# A nanobody against bacterioferritin: design review

The starting design is a 113-residue nanobody modelled against helices and an adjoining loop of bacterioferritin, a bacterial iron-storage protein. Nothing here has been made or assayed: all structures and binding effects are predictions.

Target: MKITKKKLIEELNKDLEWEYAAAVQYVQHAAAISGPQYDSIQKELIIHSQEEMQHAVMLSEQIDFLGGVPTIDVEKRAISSTPREMLKQDLWGEDNAITRYKERIAQAEALQEYGLRRILEDILIQEEEHKRDIANALDSK

Starting nanobody: QVQLQESGGGLVQAGGSLRLSCAASGNISSSDPMGWYRQAPGKEREFVAAIFYGGLTNYADSVKGRFTISRDNAKNTVYLQMNSLKPEDTAVYYCASNLGTYWGQGTQVTVSS

Here is the predicted structure of the unmutated complex.
């Protein structure tokens, strides 16, 4: 695995695009999800959206520190029509995030970017918590 | 705009193999996640496999060790090699891009015992 600082910045910007998409999607799902069985997860989706925006701030600061320009682009998402499809879409998004951050952590380590690595690890922990929340809601019907 | 076209489905005996292909056209980046999902009659659509930027892959537990996802960026095509097929793998298999933002029309895979 050969990674340059320039390539790492490009990958972090792609991560940032996905964070913006996650934040926006969680807002939309929190507003649209309905049914008393979803009241608890609906409140968690609001918190998840806020945490994704926090991740966007953290990534933007790191990209700037590394000499890159933080993107303002947002990954496009489809709108789901049912609560279960919304939660499945959210679960797939968290799997994507977890996969991306594991690779990003390895890349940061390879370039001896230990401050970045720590920040990515903190983000990864929250994404795993998000995944657990969503998976529990899908199982608890 | 993105269009996805699956091919390679069909009827196969248990223990057999199939290779699915998904050709992407339009504005799709080699860094965009691509994946396979499946839906059996009367069941919810479920995740099968995904390939991410950098070549990282993820698989559903039910297919680990039997299915392999790969990507040919020059052909803008994603493949699913399915080995040791079981009747439980019978489903319509859908190619999807960007975590389900874009979908193909699906290809039928039927595994007979």
């Amino acid at each position: 695995m050969k990674i340059t600082k320039k390539k790492l910045i490009e990958e972090l910007n792609k991560d940032l695009e996905w964070e913006y998409a996650a934040a926006v999607q969680y807002v939309q799902h929190a507003a649209a999800i309905s049914g008393p069985q979803y009241d608890s997860i609906q409140k968690e989706l609001i918190i998840h959206s806020q945490e994704e925006m926090q991740h966007a701030v953290m990534l933007s600061e790191q990209i700037d520190f590394l000499g890159g320009v933080p993107t303002i682009d947002v990954e496009k998402r489809a709108i789901s029509s049912t609560p279960r499809e919304m939660l499945k879409q959210d679960l797939w998004g968290e799997d994507n995030a977890i996969t991306r951050y594991k690779e990003r952590i390895a890349q940061a380590e390879a370039l001896q970017e230990y401050g970045l690595r720590r920040i990515l690890e903190d983000i990864l922990i929250q994404e795993e918590e998000h995944k657990r929340d969503i998976a529990n809601a899908l199982d608890s019907k | 705009q993105v269009q996805l076209q699956e091919s390679g489905g069909g009827l196969v005996q248990a223990g057999g193999s199939l290779r699915l292909s998904c050709a992407a056209s339009g504005n799709i980046s080699s860094s965009d996640p691509m994946g396979w999902y499946r839906q059996a009659p009367g069941k919810e659509r479920e995740f099968v496999a995904a390939i991410f930027y950098g070549g990282l892959t993820n698989y559903a537990d039910s297919v680990k060790g039997r299915f392999t996802i790969s990507r040919d960026n020059a052909k803008n095509t994603v493949y699913l090699q399915m080995n040791s097929l079981k009747p439980e793998d019978t489903a319509v298999y859908y190619c999807a891009s960007n975590l389900g933002t874009y979908w193909g029309q699906g290809t039928q895979v039927t595994v007979s015992s």

Numbering is sequential along each chain, not by an antibody scheme. The binder's CDR3 reaches the target's Trp18, Trp92 and Glu75–Arg77 loop, while CDR2 lies against target Asn96, Thr99 and Glu103. In the framework, Tyr37 meets target Trp92, and Glu44 pairs with target Arg84 and Lys88. Each candidate is compared with the parent sequence, the best design so far.

## 1. Tyr53Lys and Leu99Glu

Binder Tyr53 rests against target Glu11 and Arg100. Binder Leu99 contacts target Trp18, Trp92 and Asn96, and its backbone hydrogen-bonds to Arg77. Together the edits give a worse predicted binder, with no reliable pose to explain why. The parent sequence stands.

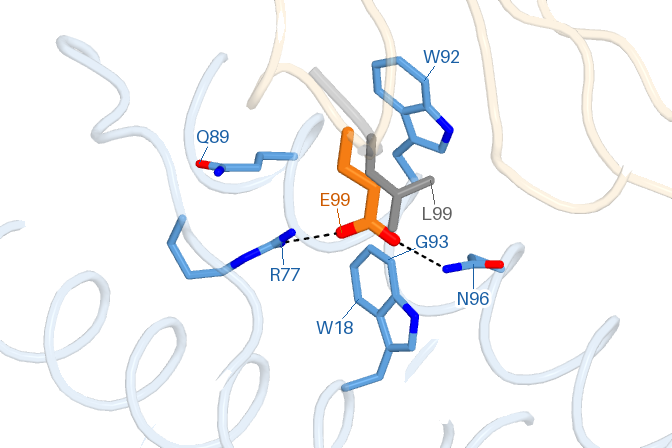
Leu99Glu near target Trp18, Arg77 and Trp92, with the old side chain gray, the new one orange and target residues blue. The close-ups each come from a single predicted structure, whose polar contacts are dashed; the description keeps to bonds found in a majority of the models.

## 2. Asp32Tyr and Leu99Glu

The same Leu99 edit accompanies one in CDR1, where Asp32 forms a salt bridge with target Lys14 but sits near the like-charged Glu75. Predicted binding is impaired, and the placement is again uncertain. Neither edit is kept.

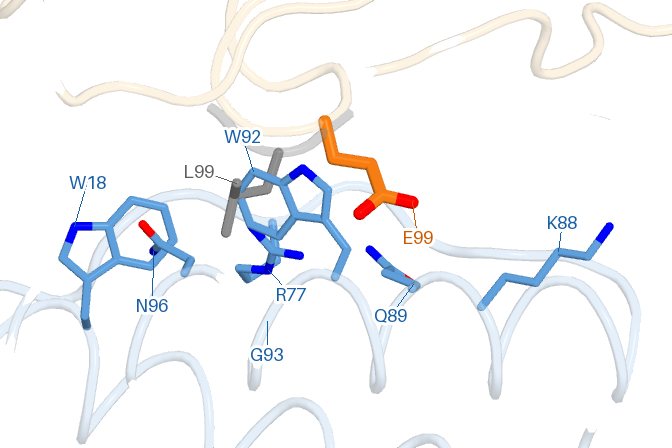
Leu99Glu among target Trp18, Arg77, Trp92 and Asn96.

## 3. Phe52Tyr and Leu56Gln

In CDR2, Phe52 lies on target Asn96 and Thr99, and Leu56 on target Thr99 and Glu103. With these edits, modelled binding gets better.

Tyr52 keeps the old contacts, adds target Asp95 and Trp92, and hydrogen-bonds to that tryptophan. Gln56 touches only Thr99. Binder Leu99 gains target Gly93, while binder Asn98 loses its hydrogen bond to target Glu75. The new hydroxyl plausibly anchors CDR2, though neither edit is tried alone. Both enter the parent sequence.

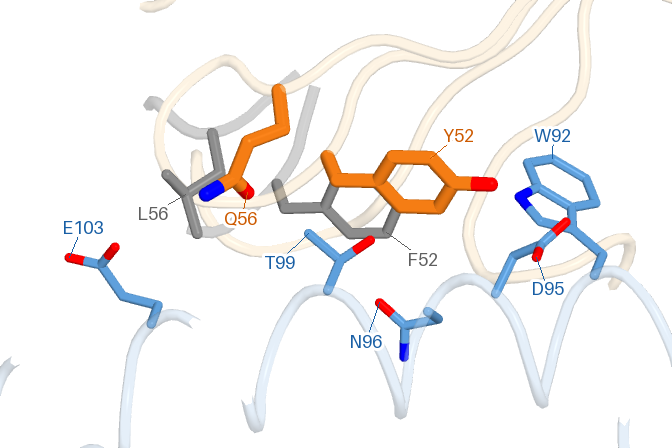
Phe52Tyr and Leu56Gln beside target Trp92, Asp95, Asn96, Thr99 and Glu103.

## 4. Asp32Tyr and Leu99Glu

This pair returns on the updated parent sequence, where binder Asp32 remains near target Glu75 but lacks the Lys14 bridge. Binder Leu99 touches target Trp18, Arg77, Trp92, Gly93 and Asn96. If both edits are applied, binding is expected to go up.

Tyr32 lies against target Trp18 and hydrogen-bonds to Glu75, replacing a likely repulsion. Glu99 forms a salt bridge with target Arg77 and a hydrogen bond with Asn96. Binder Asn98 regains target Glu75, though binder Tyr53 loses its hold on Glu11. Both edits are kept. Since the same pair fails in candidate 2, its benefit seems to depend on the CDR2 changes.

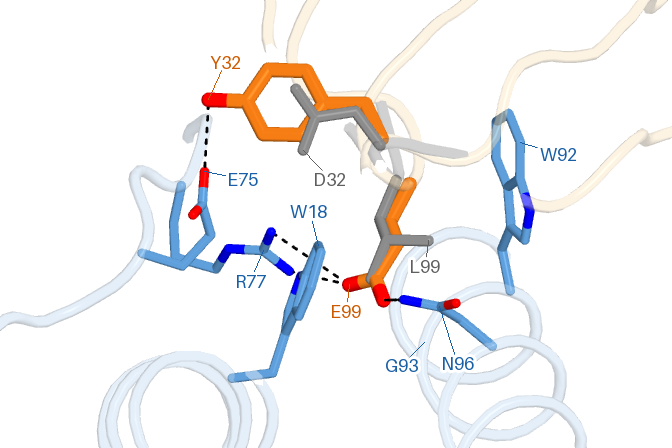
Asp32Tyr and Leu99Glu with target Trp18, Glu75, Arg77, Trp92 and Asn96.

## 5. Tyr52His and Tyr102Arg

Binder Tyr52 spans target Trp92, Asp95, Asn96 and Thr99, whereas Tyr102 in CDR3 only grazes target Lys76. Against the parent sequence, this variant is predicted to be much the weaker binder, and it has no dependable pose. Histidine may not reach far enough, or arginine may be repelled by Lys76. Both are dropped.

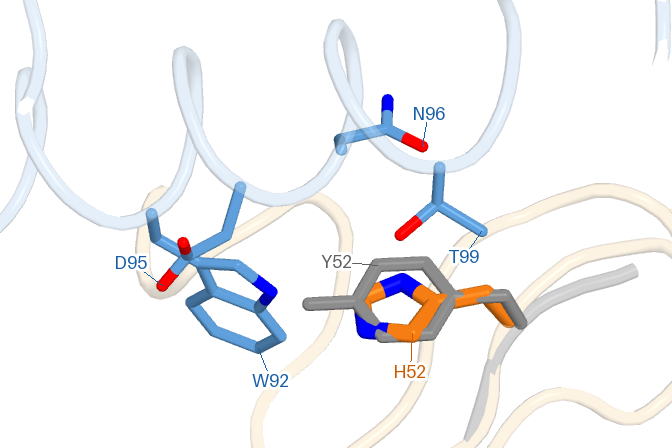
Tyr52His, overlaid on the parent pose, by target Trp92, Asp95, Asn96 and Thr99.

## 6. Tyr32Phe and Pro33Gly

Binder Tyr32 contacts target Trp18 and Glu75, and its neighbour Pro33 sits on target Trp92 and Asn96. The computed outcome is a large loss of binding, with no settled pose. Losing the hydroxyl could cost the Glu75 hydrogen bond, and glycine could loosen CDR1. The parent sequence stays.

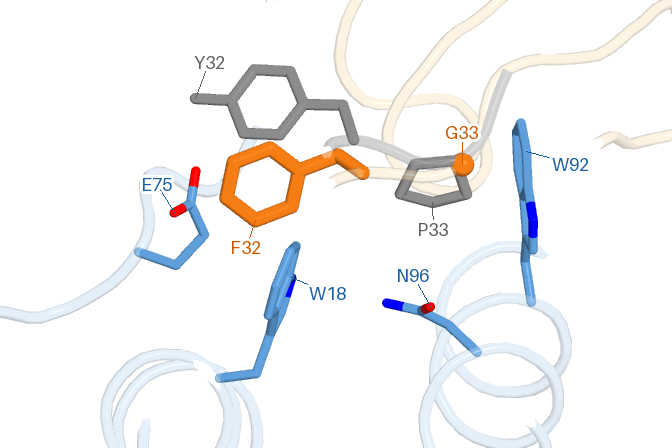
Tyr32Phe and Pro33Gly, overlaid on the parent pose, near target Trp18, Glu75, Trp92 and Asn96.

## 7. Gly100Val

Gly100 in CDR3 just brushes target Ala78 and Trp92. Valine here makes a far worse predicted binder that cannot be placed with confidence, so glycine stays. The loop may need glycine's small size or backbone freedom.

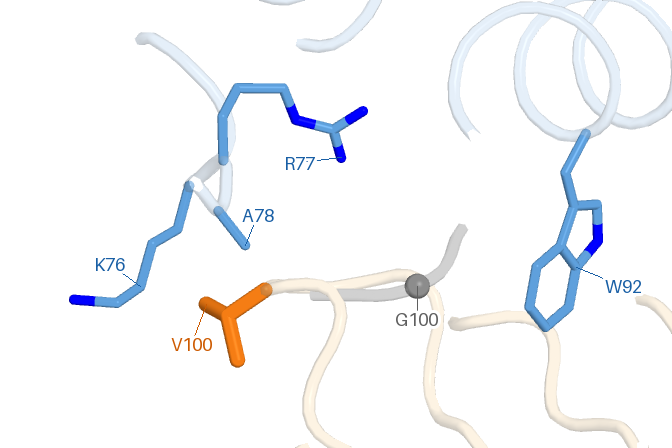
Gly100Val, overlaid on the parent pose, near target Lys76, Arg77, Ala78 and Trp92.

## 8. Pro33Val and Gln56Asn

Binder Pro33 touches target Trp92 and Asn96, and binder Gln56 touches target Thr99. Modelled binding is severely impaired, and no credible pose emerges. Proline's rigidity may matter, but the shorter side chain at 56 could also contribute. Neither edit is retained.

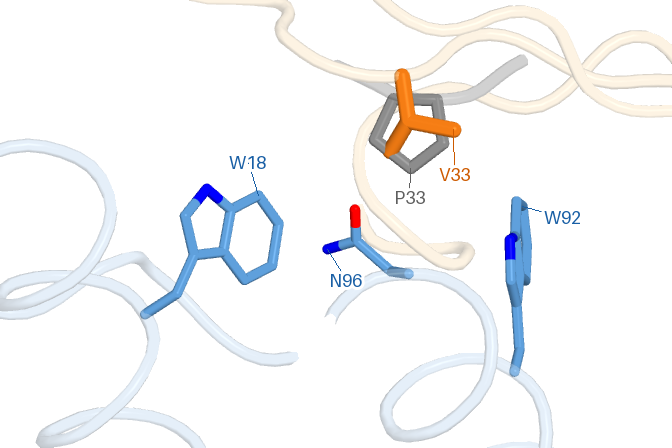
Pro33Val beside target Trp18, Trp92 and Asn96.

## 9. Ser31Ile and Tyr52Ala

Ser31 in CDR1 skims target Lys14 and Trp18, while binder Tyr52 hydrogen-bonds to target Trp92 and covers the helix beside it. Predicted binding gets much worse, leaving the pose unresolved. Removing the ring is a plausible cause, although isoleucine may share responsibility. Both are discarded.

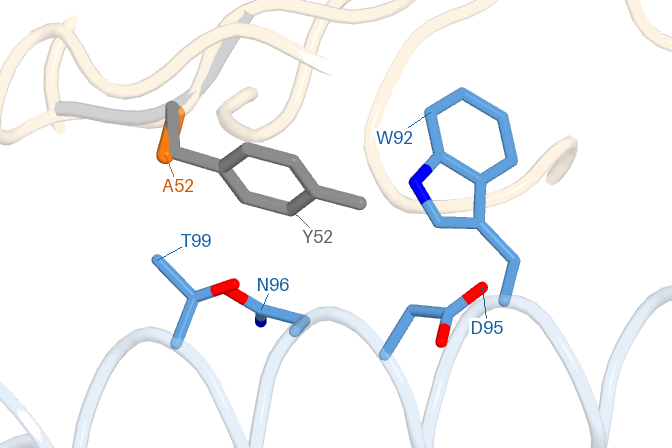
Tyr52Ala, overlaid on the parent pose, by target Trp92, Asp95, Asn96 and Thr99.

## 10. Asn58His and Thr101Leu

Asn58 in CDR2 scarcely reaches target Asp95. Thr101 in CDR3 contacts target Lys76 and Arg77 and hydrogen-bonds to the Lys76 backbone. With both edits, binding is expected to go down.

The nanobody shifts. His58 hydrogen-bonds to target Trp92, and Leu101 extends to target Ala78 but loses the backbone bond. Binder Ser31 and Tyr53 gain hydrogen bonds, yet Pro33 and Tyr37 both leave target Trp92. The losses apparently outweigh the gains, and the parent sequence holds.

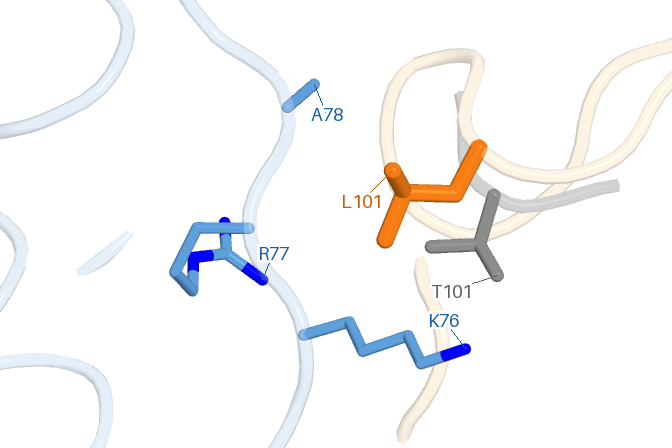
Thr101Leu at target Lys76, Arg77 and Ala78, with the old binder overlaid on the new pose.

## 11. Pro33Phe

This edit alone replaces the binder proline lying on target Trp92 and Asn96. The variant is predicted to be by far the weaker binder and finds no reliable pose. As with glycine and valine, losing proline's shape and backbone constraint may be the problem. Pro33 stays.

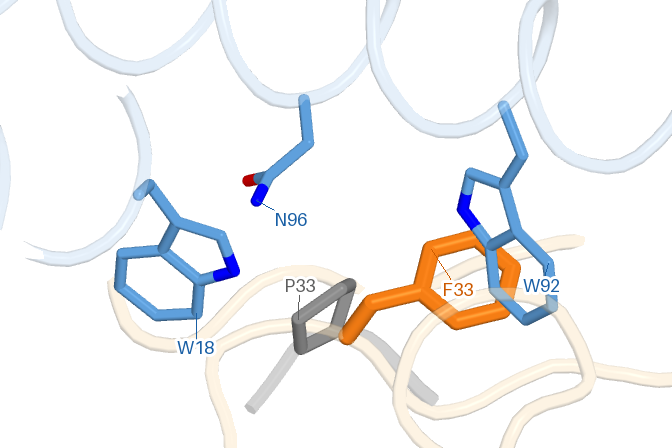
Pro33Phe, overlaid on the parent pose, near target Trp18, Trp92 and Asn96.

## 12. Tyr53Lys

Binder Tyr53 now makes only glancing contact with target Lys7 and Glu11. The computed outcome of this edit is a gain in binding.

Lys53 forms a salt bridge with target Glu11, probably a better use of the position than a loosely held ring. It joins the parent sequence. In candidate 1 it comes with Leu99Glu and the original CDR2, so that loss says little about lysine alone.

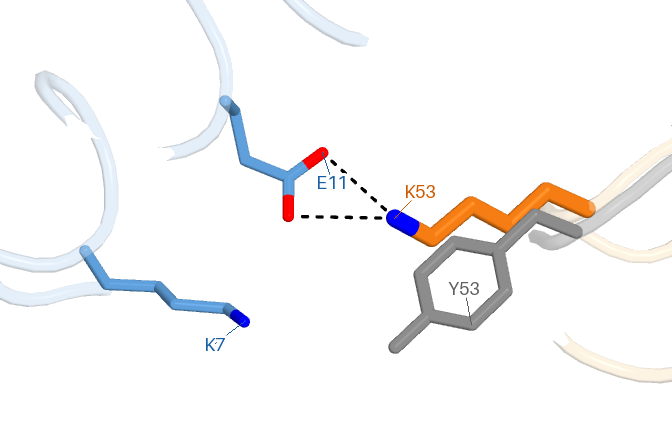
Tyr53Lys beside target Lys7 and Glu11.

## 13. Ser97Asn

Ser97 in CDR3 lies at the edge of target Trp92. Asparagine gives a much worse predicted binder with no trustworthy placement, perhaps because it crowds the base of the loop. Serine is retained.

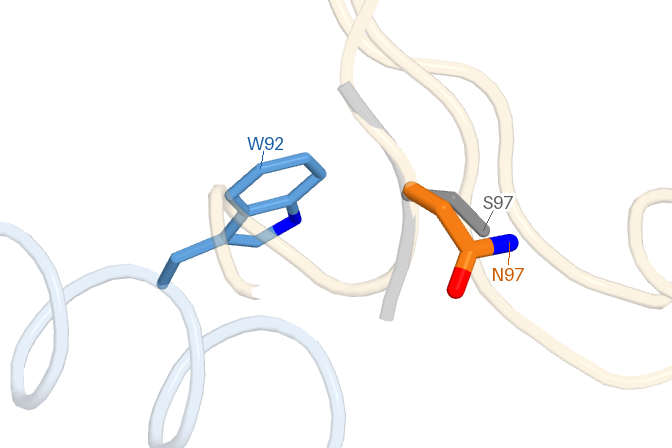
Ser97Asn, overlaid on the parent pose, near target Trp92.

## 14. Pro33Val and Thr101Phe

Binder Pro33 meets target Trp92 and Asn96, and binder Thr101 holds the target loop at Lys76 and Arg77. Modelled binding is heavily impaired, without a clear pose. Phenylalanine cannot supply threonine's side-chain hydrogen bond, but losing the proline could be enough by itself. Neither edit carries forward.

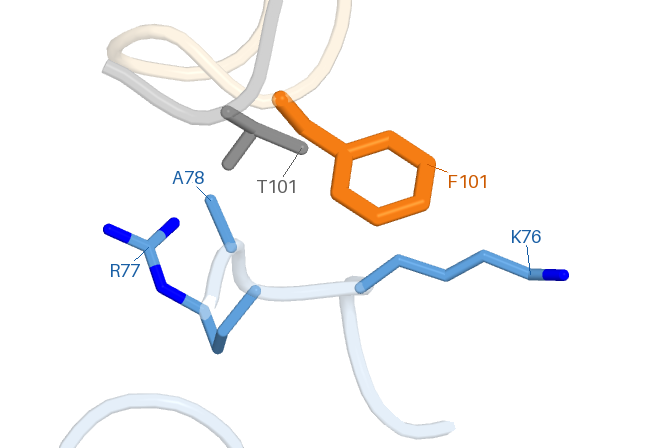
Thr101Phe beside target Lys76, Arg77 and Ala78.

## 15. Asn58Leu

Binder Asn58 makes marginal contact with target Asp95. With leucine there, predicted binding gets far worse.

Leu58 presses against Asp95, and binder Thr101 loses target Arg77. A hydrophobic group may suit that carboxylate poorly, but these small changes do not explain so large a drop. Asn58 stays.

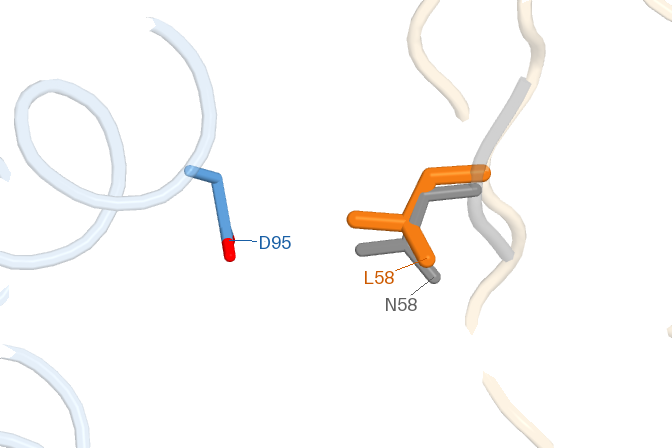
Asn58Leu next to target Asp95.

## The resulting design

Candidate 12 is the best overall, carrying Asp32Tyr, Phe52Tyr, Tyr53Lys, Leu56Gln and Leu99Glu. It is predicted to bind far better than the start, with moderate confidence in the modelled interface.

Final nanobody: QVQLQESGGGLVQAGGSLRLSCAASGNISSSYPMGWYRQAPGKEREFVAAIYKGGQTNYADSVKGRFTISRDNAKNTVYLQMNSLKPEDTAVYYCASNEGTYWGQGTQVTVSS

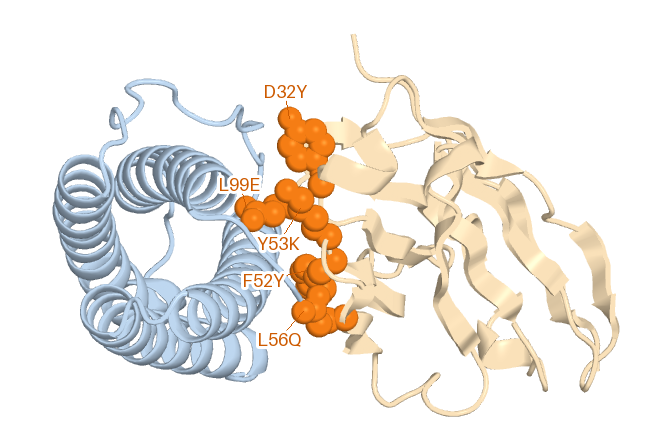
The final complex, with the target pale blue, the binder pale orange and side chains that differ from the start as orange spheres.

## What this target wants

The predictions favor a binder built around target Trp92, which binder Pro33, Tyr37, Tyr52, Ala96 and Glu99 all contact. They favor hydrogen-bonding aromatics at binder positions 32 and 52, facing target Glu75 and Trp92, and small polar residues at 98 and 101 to hold the Glu75–Arg77 loop.

Complementary charges complete the modelled interface: binder Lys53 meets target Glu11, Glu44 meets Arg84 and Lys88, and Arg45 meets Glu85. Binder Glu99 pairs with target Arg77, but is favored only with Tyr32, Tyr52 and Gln56 present.

The predictions discourage replacing binder Pro33, enlarging Ser97 or Gly100, or putting leucine at 58. Candidates that shrink Tyr52 or put a bulky hydrophobe at 101 also fare poorly, though always alongside another edit. A residue that makes little contact is not necessarily free to change.